Redesigning a nanobody against the acyltransferase YncA

The target was the bacterial L-amino acid N-acyltransferase YncA: MIRKATERDIARIVEIRNSVTENRLSDPGKITLDELRWFIANPGIFVWEQQGDVQGFCAGDPRNGNLWALFVDDAFAKRGIGTALLARACSVLEDAGHDRIWLTTDPKTRAERLYRQAGWELIGEKDDELLFELKLPGGST

The starting nanobody, numbered sequentially along its chain, was: QVQLVESGGGLVQAGGSLRLSCAASGFSIRGASAAWYRQAPGKEREWVAAIIASGGVTKYADSVKGRFTISRDNAKNTVYLQMNSLKPEDTAVYYCYVLDDNKYWGQGTQVTVSA

Co-folded model of the target and the binder:
């Protein structure tokens, strides 16, 4: 189901990122190979795999508590994959020592609905971007 | 008991500066995120700036980027908005918002920028 990505997954991760209609951008430099390799090692990119098919991925930035990426291939949307990957990314950021984590996302998207249903709170809003924060349960250690 | 109190608003000429303060009492802002919103007469409230607890990240609306700076002083339990190069379009009631376990709003402070 969920496993840690390796460099062998990079091509599929890029394919999924580029295939998502709500986040498709004309700027392919937004995700670089160096960024992907860094996140694979720090502390990991996590993929949803079923029957040898990678269908989504997530990553948290341990440096600043950002949920850096959460993408599900449109062909596999609405199957609970996003919820599962979100939980894994939150766990990664909690393990890195963050008790409050944040993300930005496009308004009026399935991703926005996912975050609101998962208890994320809006703390900023502009034309093209929403800023959400989540307090992680039991974040002290 | 629990309150956020904004201060530092007033009348200023275009190009001037103001510093807004938002003092919290009854709870600690340490580890919380904060934001400033504003509402001009007859308009919807709009987000201005946020300071996120994790990593000290700050974010700004495009209309104020480069002119406004959000900051915090945990020892004084206070959030600030430094407003420079003020324009008549910045005229509004400014509200402090603090997100902790609960959502806290201040009552607002008026900023008026004259031409």
């Amino acid at each position: 189901m969920i496993r840690k990505a390796t460099e062998r997954d990079i091509a599929r991760i890029v394919e999924i990122r580029n295939s998502v209609t709500e986040n498709r951008l004309s700027d392919p430099g937004k995700i670089t190979l160096d960024e992907l390799r860094w996140f694979i090692a720090n502390p990991g990119i996590f993929v949803w795999e079923q029957q040898g098919d990678v269908q989504g991925f997530c990553a948290g930035d341990p440096r600043n508590g950002n949920l850096w990426a959460l993408f599900v291939d449109d062909a596999f949307a609405k199957r609970g994959i996003g919820t599962a990957l979100l939980a894994r990314a939150c766990s990664v950021l909690e393990d890195a020592g963050h008790d409050r984590i944040w993300l930005t996302t496009d308004p009026k998207t399935r991703a926005e609905r996912l975050y609101r249903q998962a208890g994320w709170e809006l703390i900023g809003e502009k034309d093209d971007e929403l800023l959400f924060e989540l307090k992680l349960p039991g974040g002290s250690t | 008991q629990v309150q956020l109190v904004e201060s530092g608003g007033g009348l200023v000429q275009a190009g001037g500066s103001l510093r807004l303060s938002c003092a919290a009492s009854g709870f600690s802002i340490r580890g919380a995120s904060a934001a400033w919103y504003r509402q001009a007469p007859g308009k919807e409230r709009e987000w201005v700036a946020a300071i996120i607890a994790s990593g000290g990240v700050t974010k700004y609306a495009d209309s104020v980027k480069g002119r406004f700076t959000i900051s915090r002083d945990n020892a004084k339990n206070t959030v600030y908005l430094q407003m420079n190069s003020l324009k008549p379009e910045d005229t509004a009631v400014y509200y402090c918002y603090v997100l902790d376990d609960n959502k806290y709003w201040g009552q607002g402070t008026q900023v008026t920028v004259s031409a």

However plausible they look, all the structures and binding effects described here were computed, not measured.

The first candidate had glycine in place of Ala53, in the binder's CDR2. Computed against the starting design, the outcome was strongly positive for binding. Alanine had only grazed the target's Arg100 and Glu133, and glycine likewise only brushed Asp99 and Arg100. The gains came elsewhere: the binder's Ser54 formed a hydrogen bond to target Asp99, and its Leu99 and Asp100 made backbone hydrogen bonds to target Arg100. Losing a methyl group may have given the loops room or freedom to settle. This became the working design.

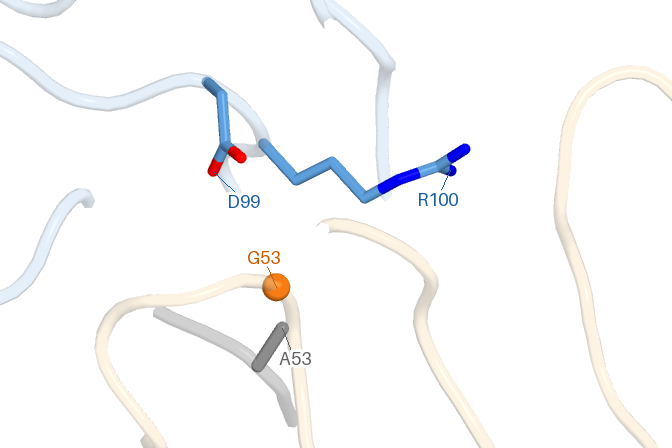
Glycine in place of Ala53 near target Asp99 and Arg100, with the old side chain gray, the new residue orange and the target's residues blue. In every panel, a dashed line is a polar contact in that particular model; the description keeps to bonds found in a majority of the models.

Next came asparagine in place of Asp101, in CDR3. Predicted affinity stayed about the same. Aspartate had formed a salt bridge with the target's Lys135 and rested against Thr141, whereas asparagine hydrogen-bonded to the lysine. A neutral group of similar shape apparently served as well as the charge. The working design kept aspartate.

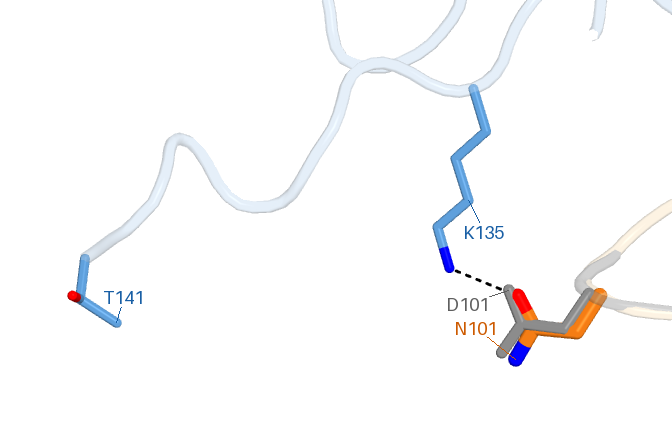
Asparagine in place of Asp101, with target Lys135 and Thr141.

With asparagine in place of Lys59, in CDR2, modelled binding was essentially unaffected. Lysine had lain against the target's Trp102 and Leu131. Asparagine kept the leucine contact and traded the tryptophan for a hydrogen bond to Lys126. The binder's Ile52 also gained contact with target Arg100, while its Asp100 lost the backbone hydrogen bond to that arginine. Gains and losses seem to have cancelled, and lysine stayed.

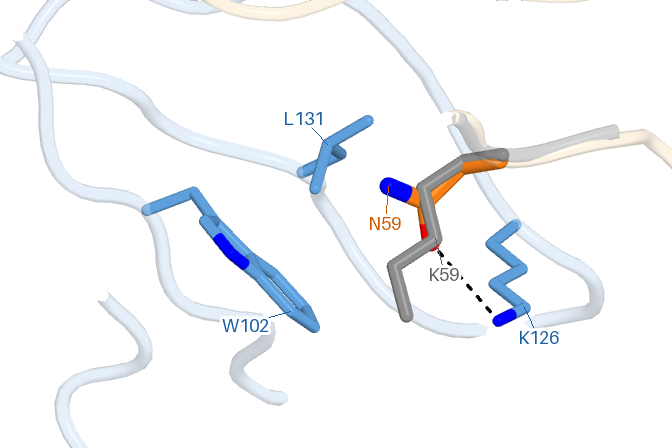
Asparagine in place of Lys59, with target Trp102, Lys126 and Leu131.

Another candidate combined asparagine in place of Tyr97 with glutamate in place of Leu99, both in CDR3. Against the working design, the pair was predicted to make a much poorer binder. Both original side chains had packed on the target's Ile123, and the leucine also touched Glu121 and Glu133. The variant had no reliable bound position. Stripping hydrophobic cover from an isoleucine and setting an acid near two glutamates could each be costly, but their effects could not be separated. Neither was kept.

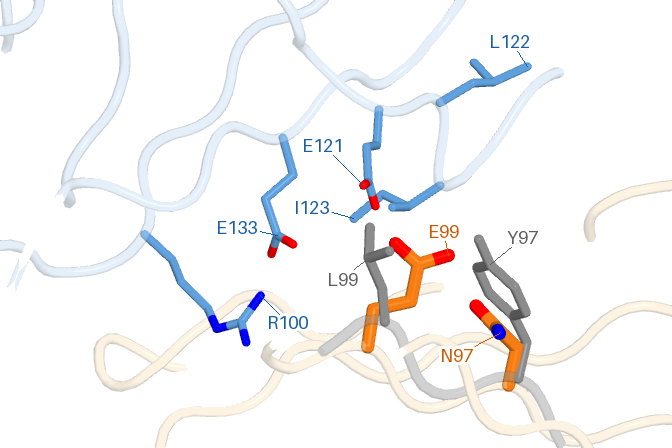
Asparagine in place of Tyr97 and glutamate in place of Leu99, with target Arg100, Glu121, Ile123 and Glu133.

In the variant with arginine in place of Ala32 in CDR1 and glutamate in place of Asp100 in CDR3, the binder's predicted hold was far weaker. Alanine had scarcely touched the target's Arg100, and the new arginine brought a like charge close to it. Aspartate had held that same residue by a salt bridge and a backbone hydrogen bond, while glutamate made no lasting contact. The binder's Trp47 and Leu99 also lost their hydrogen bonds to target Ile123 and Arg100, respectively. Repulsion, the longer acid or both may have unsettled the fit, and the pair was dropped.

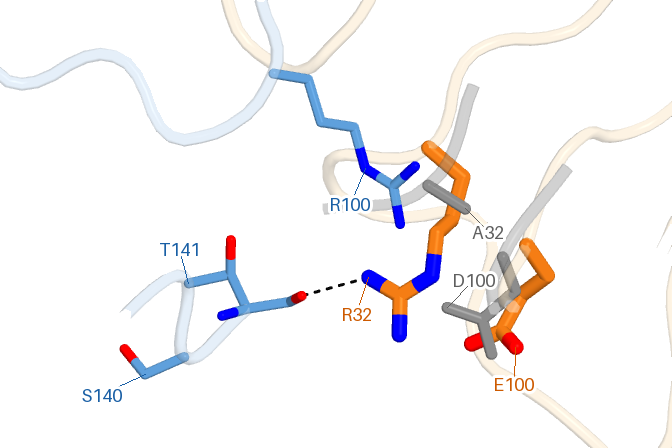
Arginine in place of Ala32 and glutamate in place of Asp100, with target Arg100, Ser140 and Thr141.

Relative to the working design, tyrosine in place of Asp101 greatly weakened the computed association. Where aspartate had met the target's Lys135 and Thr141, tyrosine yielded no dependable model of the complex. Since neutral asparagine had been tolerated, the bulky ring was a likelier cause than the missing charge. Aspartate remained.

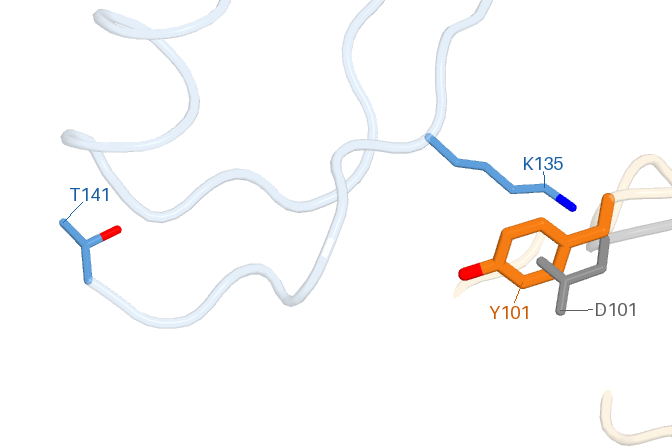
Tyrosine in place of Asp101, with target Lys135 and Thr141.

Alanine in place of Ser33 was tried together with leucine in place of Ala35, both in CDR1. The computed outcome was sharply negative for binding. Serine had touched and hydrogen-bonded to the target's Glu133, and Ala35 had sat just within reach of Ile123. The variant could not be placed on the target with confidence. Removing the hydroxyl ruled out that side-chain hydrogen bond, and leucine may have crowded a tight space. Either could account for the result, and neither went forward.

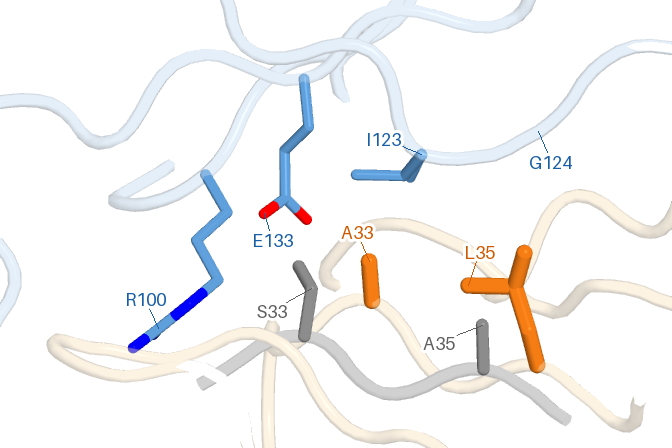
Alanine in place of Ser33 and leucine in place of Ala35, with target Arg100, Ile123, Gly124 and Glu133.

Predicted affinity for the candidate with histidine in place of Tyr97 went down steeply. Tyrosine had packed against the target's Ile123, but histidine found no stable contact. The binder's Ala50 came to touch that isoleucine, without making up the loss. This single replacement suggested that a smaller, more polar side chain covers Ile123 poorly, which also fitted the earlier pair containing asparagine. Tyrosine was retained.

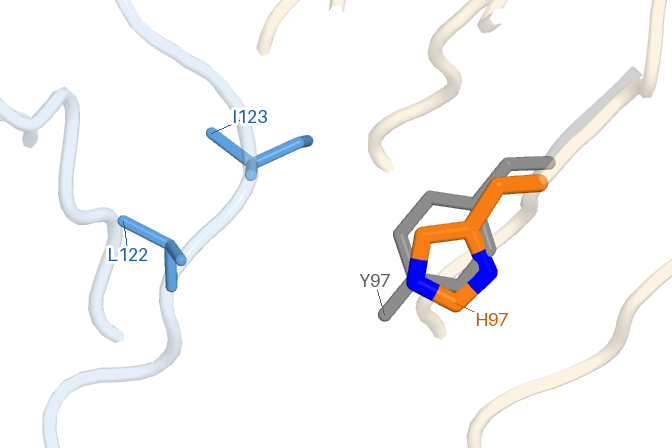
Histidine in place of Tyr97, with target Leu122 and Ile123.

With tyrosine in place of Ile52, in CDR2, modelled binding suffered badly. Isoleucine had nestled against the target's Trp102 and Leu131, and no convincing bound arrangement emerged with tyrosine. That hydrophobic patch may suit a compact aliphatic side chain better than a long ring tipped with a hydroxyl. The working design was unchanged.

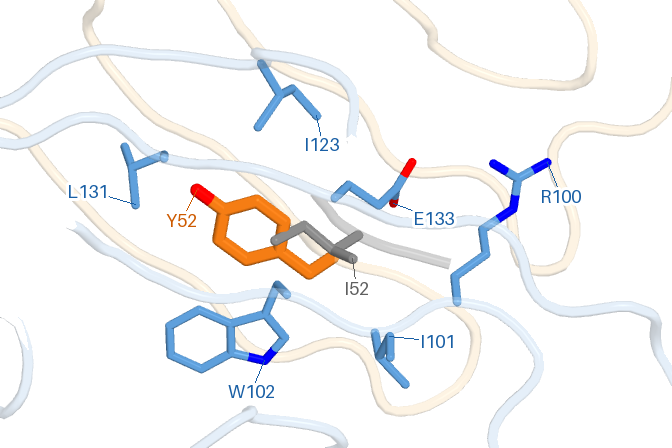
Tyrosine in place of Ile52, with target residues including Trp102 and Leu131.

Against the working design, serine in place of Gly53 plus threonine in place of Val57, both in CDR2, was predicted to leave a far poorer binder. Glycine had lightly touched the target's Asp99 and Arg100, and valine had packed on Asn64 and Trp102. How the variant would sit was unclear. Serine restored a side chain where removing one had helped, while threonine swapped a packing methyl for a hydroxyl. Either might have been responsible, and both were discarded.

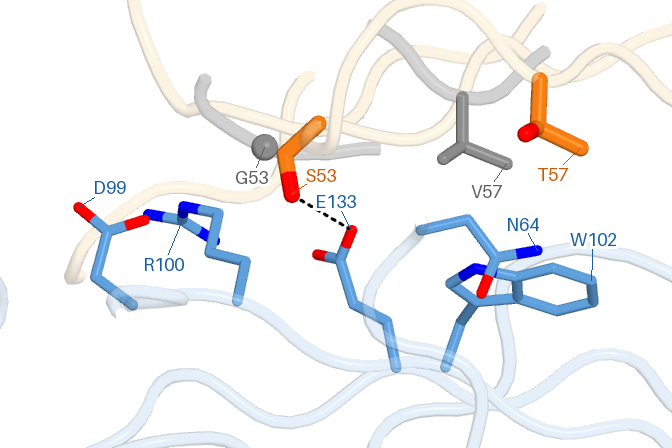
Serine in place of Gly53 and threonine in place of Val57, with target Asn64, Asp99, Arg100 and Trp102.

In the variant with tryptophan in place of Gly53 and histidine in place of Leu99, the expected hold on the target was much weaker. The glycine's light contacts and the leucine's packing on target Glu121, Ile123 and Glu133 gave way to an uncertain complex. Tryptophan may not fit where even alanine had been less favorable than glycine, but histidine also put a polar ring in a packing position. Blame could not be assigned, and the pair was set aside.

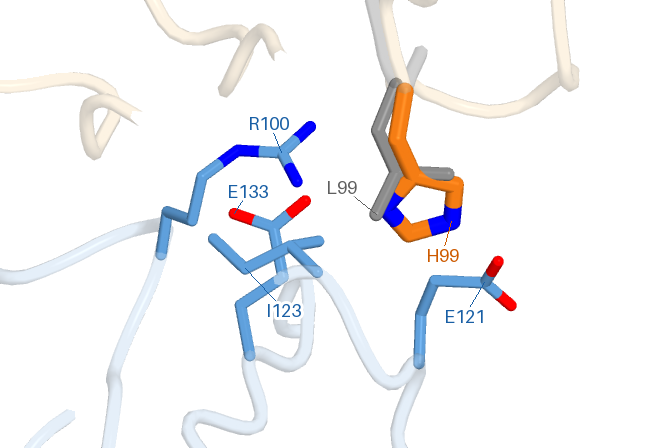
Histidine in place of Leu99, one of the two replacements, with target Arg100, Glu121, Ile123 and Glu133.

Relative to the working design, isoleucine in place of Leu99 together with tyrosine in place of Asp100 strengthened the predicted association. Isoleucine still packed on the target's Ile123 and Glu133, but lacked leucine's contact with Glu121 and its backbone hydrogen bond to Arg100. Tyrosine kept aspartate's backbone hydrogen bond to target Arg100 without the salt bridge, and the binder's Asp101 lost its salt bridge to Lys135. These contacts did not explain the gain, and neither replacement could be credited alone, but both salt bridges were evidently dispensable in this setting. The candidate became the working design.

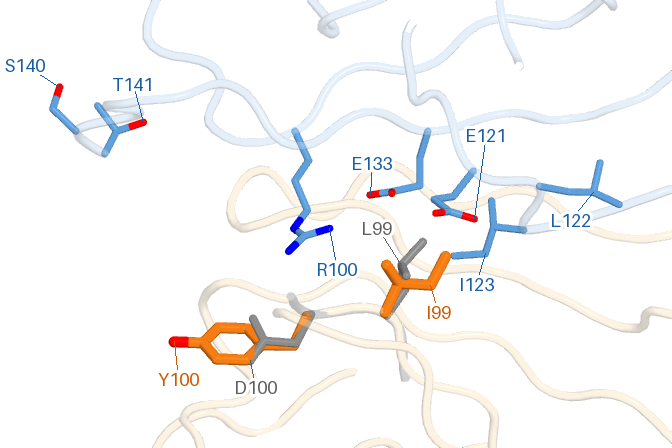
Isoleucine in place of Leu99 and tyrosine in place of Asp100, with target Arg100, Glu121, Ile123 and Glu133.

Glutamine in place of Ile52, computed against the new working design, was strongly negative for binding. Isoleucine had still been packing on the target's Trp102 and Leu131, whereas the glutamine variant had no trustworthy placement. A polar amide is probably a poor partner for those nonpolar side chains. Together with the tyrosine result, this suggested that both shape and hydrophobicity mattered here. Isoleucine stayed.

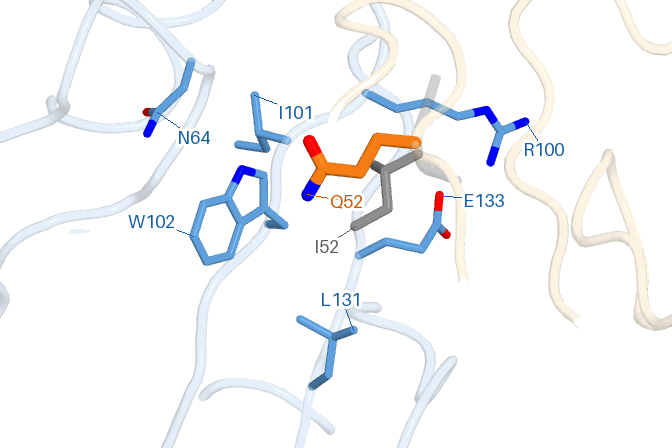
Glutamine in place of Ile52, laid onto the earlier design's pose, with target residues including Trp102 and Leu131.

With tryptophan in place of Lys103, in CDR3, predicted affinity fell a long way. Lysine had lain along the target's Glu121 and formed a salt bridge with it. The tryptophan variant produced no well-defined complex. Its rigid, neutral ring could not supply that charge pairing and may also have been too bulky, so lysine was kept.

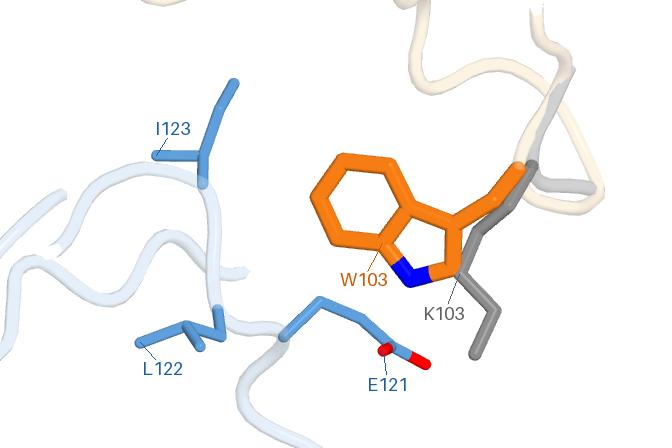
Tryptophan in place of Lys103, laid onto the earlier design's pose, with target Glu121, Leu122 and Ile123.

When lysine in place of Ser54 was combined with methionine in place of Val57, both in CDR2, modelled binding suffered heavily. Serine had hydrogen-bonded to the target's Asp99 through side chain and backbone, and valine had rested on Asn64 and Trp102. The variant's position on the target was unresolved. Although lysine could in principle pair with aspartate, both new side chains were longer and may have overfilled the space. Their effects were not isolated, and neither was adopted.

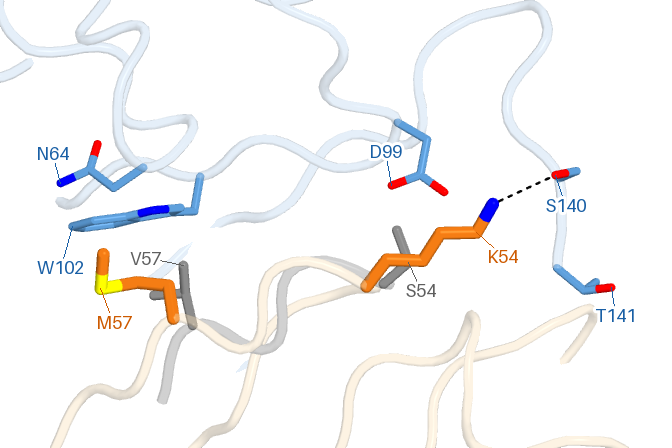
Lysine in place of Ser54 and methionine in place of Val57, with target Asn64, Asp99 and Trp102.

The best design overall carried glycine in place of Ala53, isoleucine in place of Leu99 and tyrosine in place of Asp100. It was predicted to bind far better than the starting nanobody, with moderate confidence in the modelled interface.

Its sequence was: QVQLVESGGGLVQAGGSLRLSCAASGFSIRGASAAWYRQAPGKEREWVAAIIGSGGVTKYADSVKGRFTISRDNAKNTVYLQMNSLKPEDTAVYYCYVIYDNKYWGQGTQVTVSA

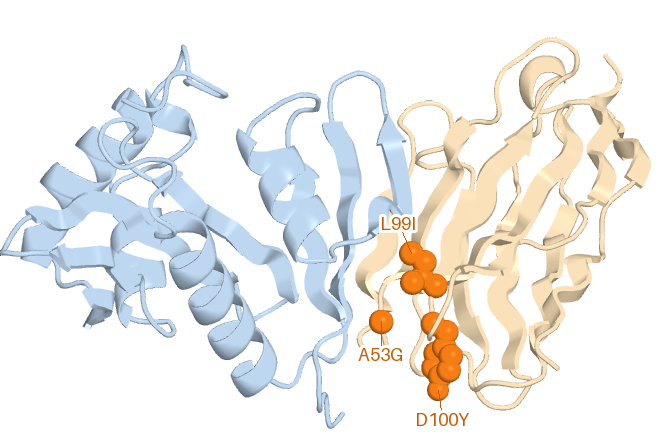
The whole final complex, with the target pale blue, the binder pale orange and the side chains that differ from the start as orange spheres.

The predictions favored close hydrophobic packing on the target's strands. On the binder, that meant compact, nonpolar Ile52 against target Trp102 and Leu131, and a large aromatic at position 97, where tyrosine had covered target Ile123 before the CDR3 changes. Aliphatic Ile99 packed on Ile123 and Val57 on Trp102, though those positions were only varied in pairs. Glycine was preferred at position 53, and Lys103 supplied a positive charge opposite target Glu121.

Hydrogen bonds completed the modelled interface: the binder's Ser33 to target Glu133, Ser54 to Asp99, the Gly31 and Tyr100 backbones to Arg100, and framework Tyr37 and Trp47 to the Ile123 backbone. Framework Asp62 added a salt bridge to target Lys126, and binder positions 59 and 101 each tolerated asparagine.

The predictions argued against tyrosine or glutamine at binder position 52, histidine at 97, and bulky rings at 101 or 103. Less certainly, because the evidence came from paired replacements, they also disfavored larger side chains at 35, 53 and 54, polar ones at 57 and 99, and a positive charge beside the target's Arg100.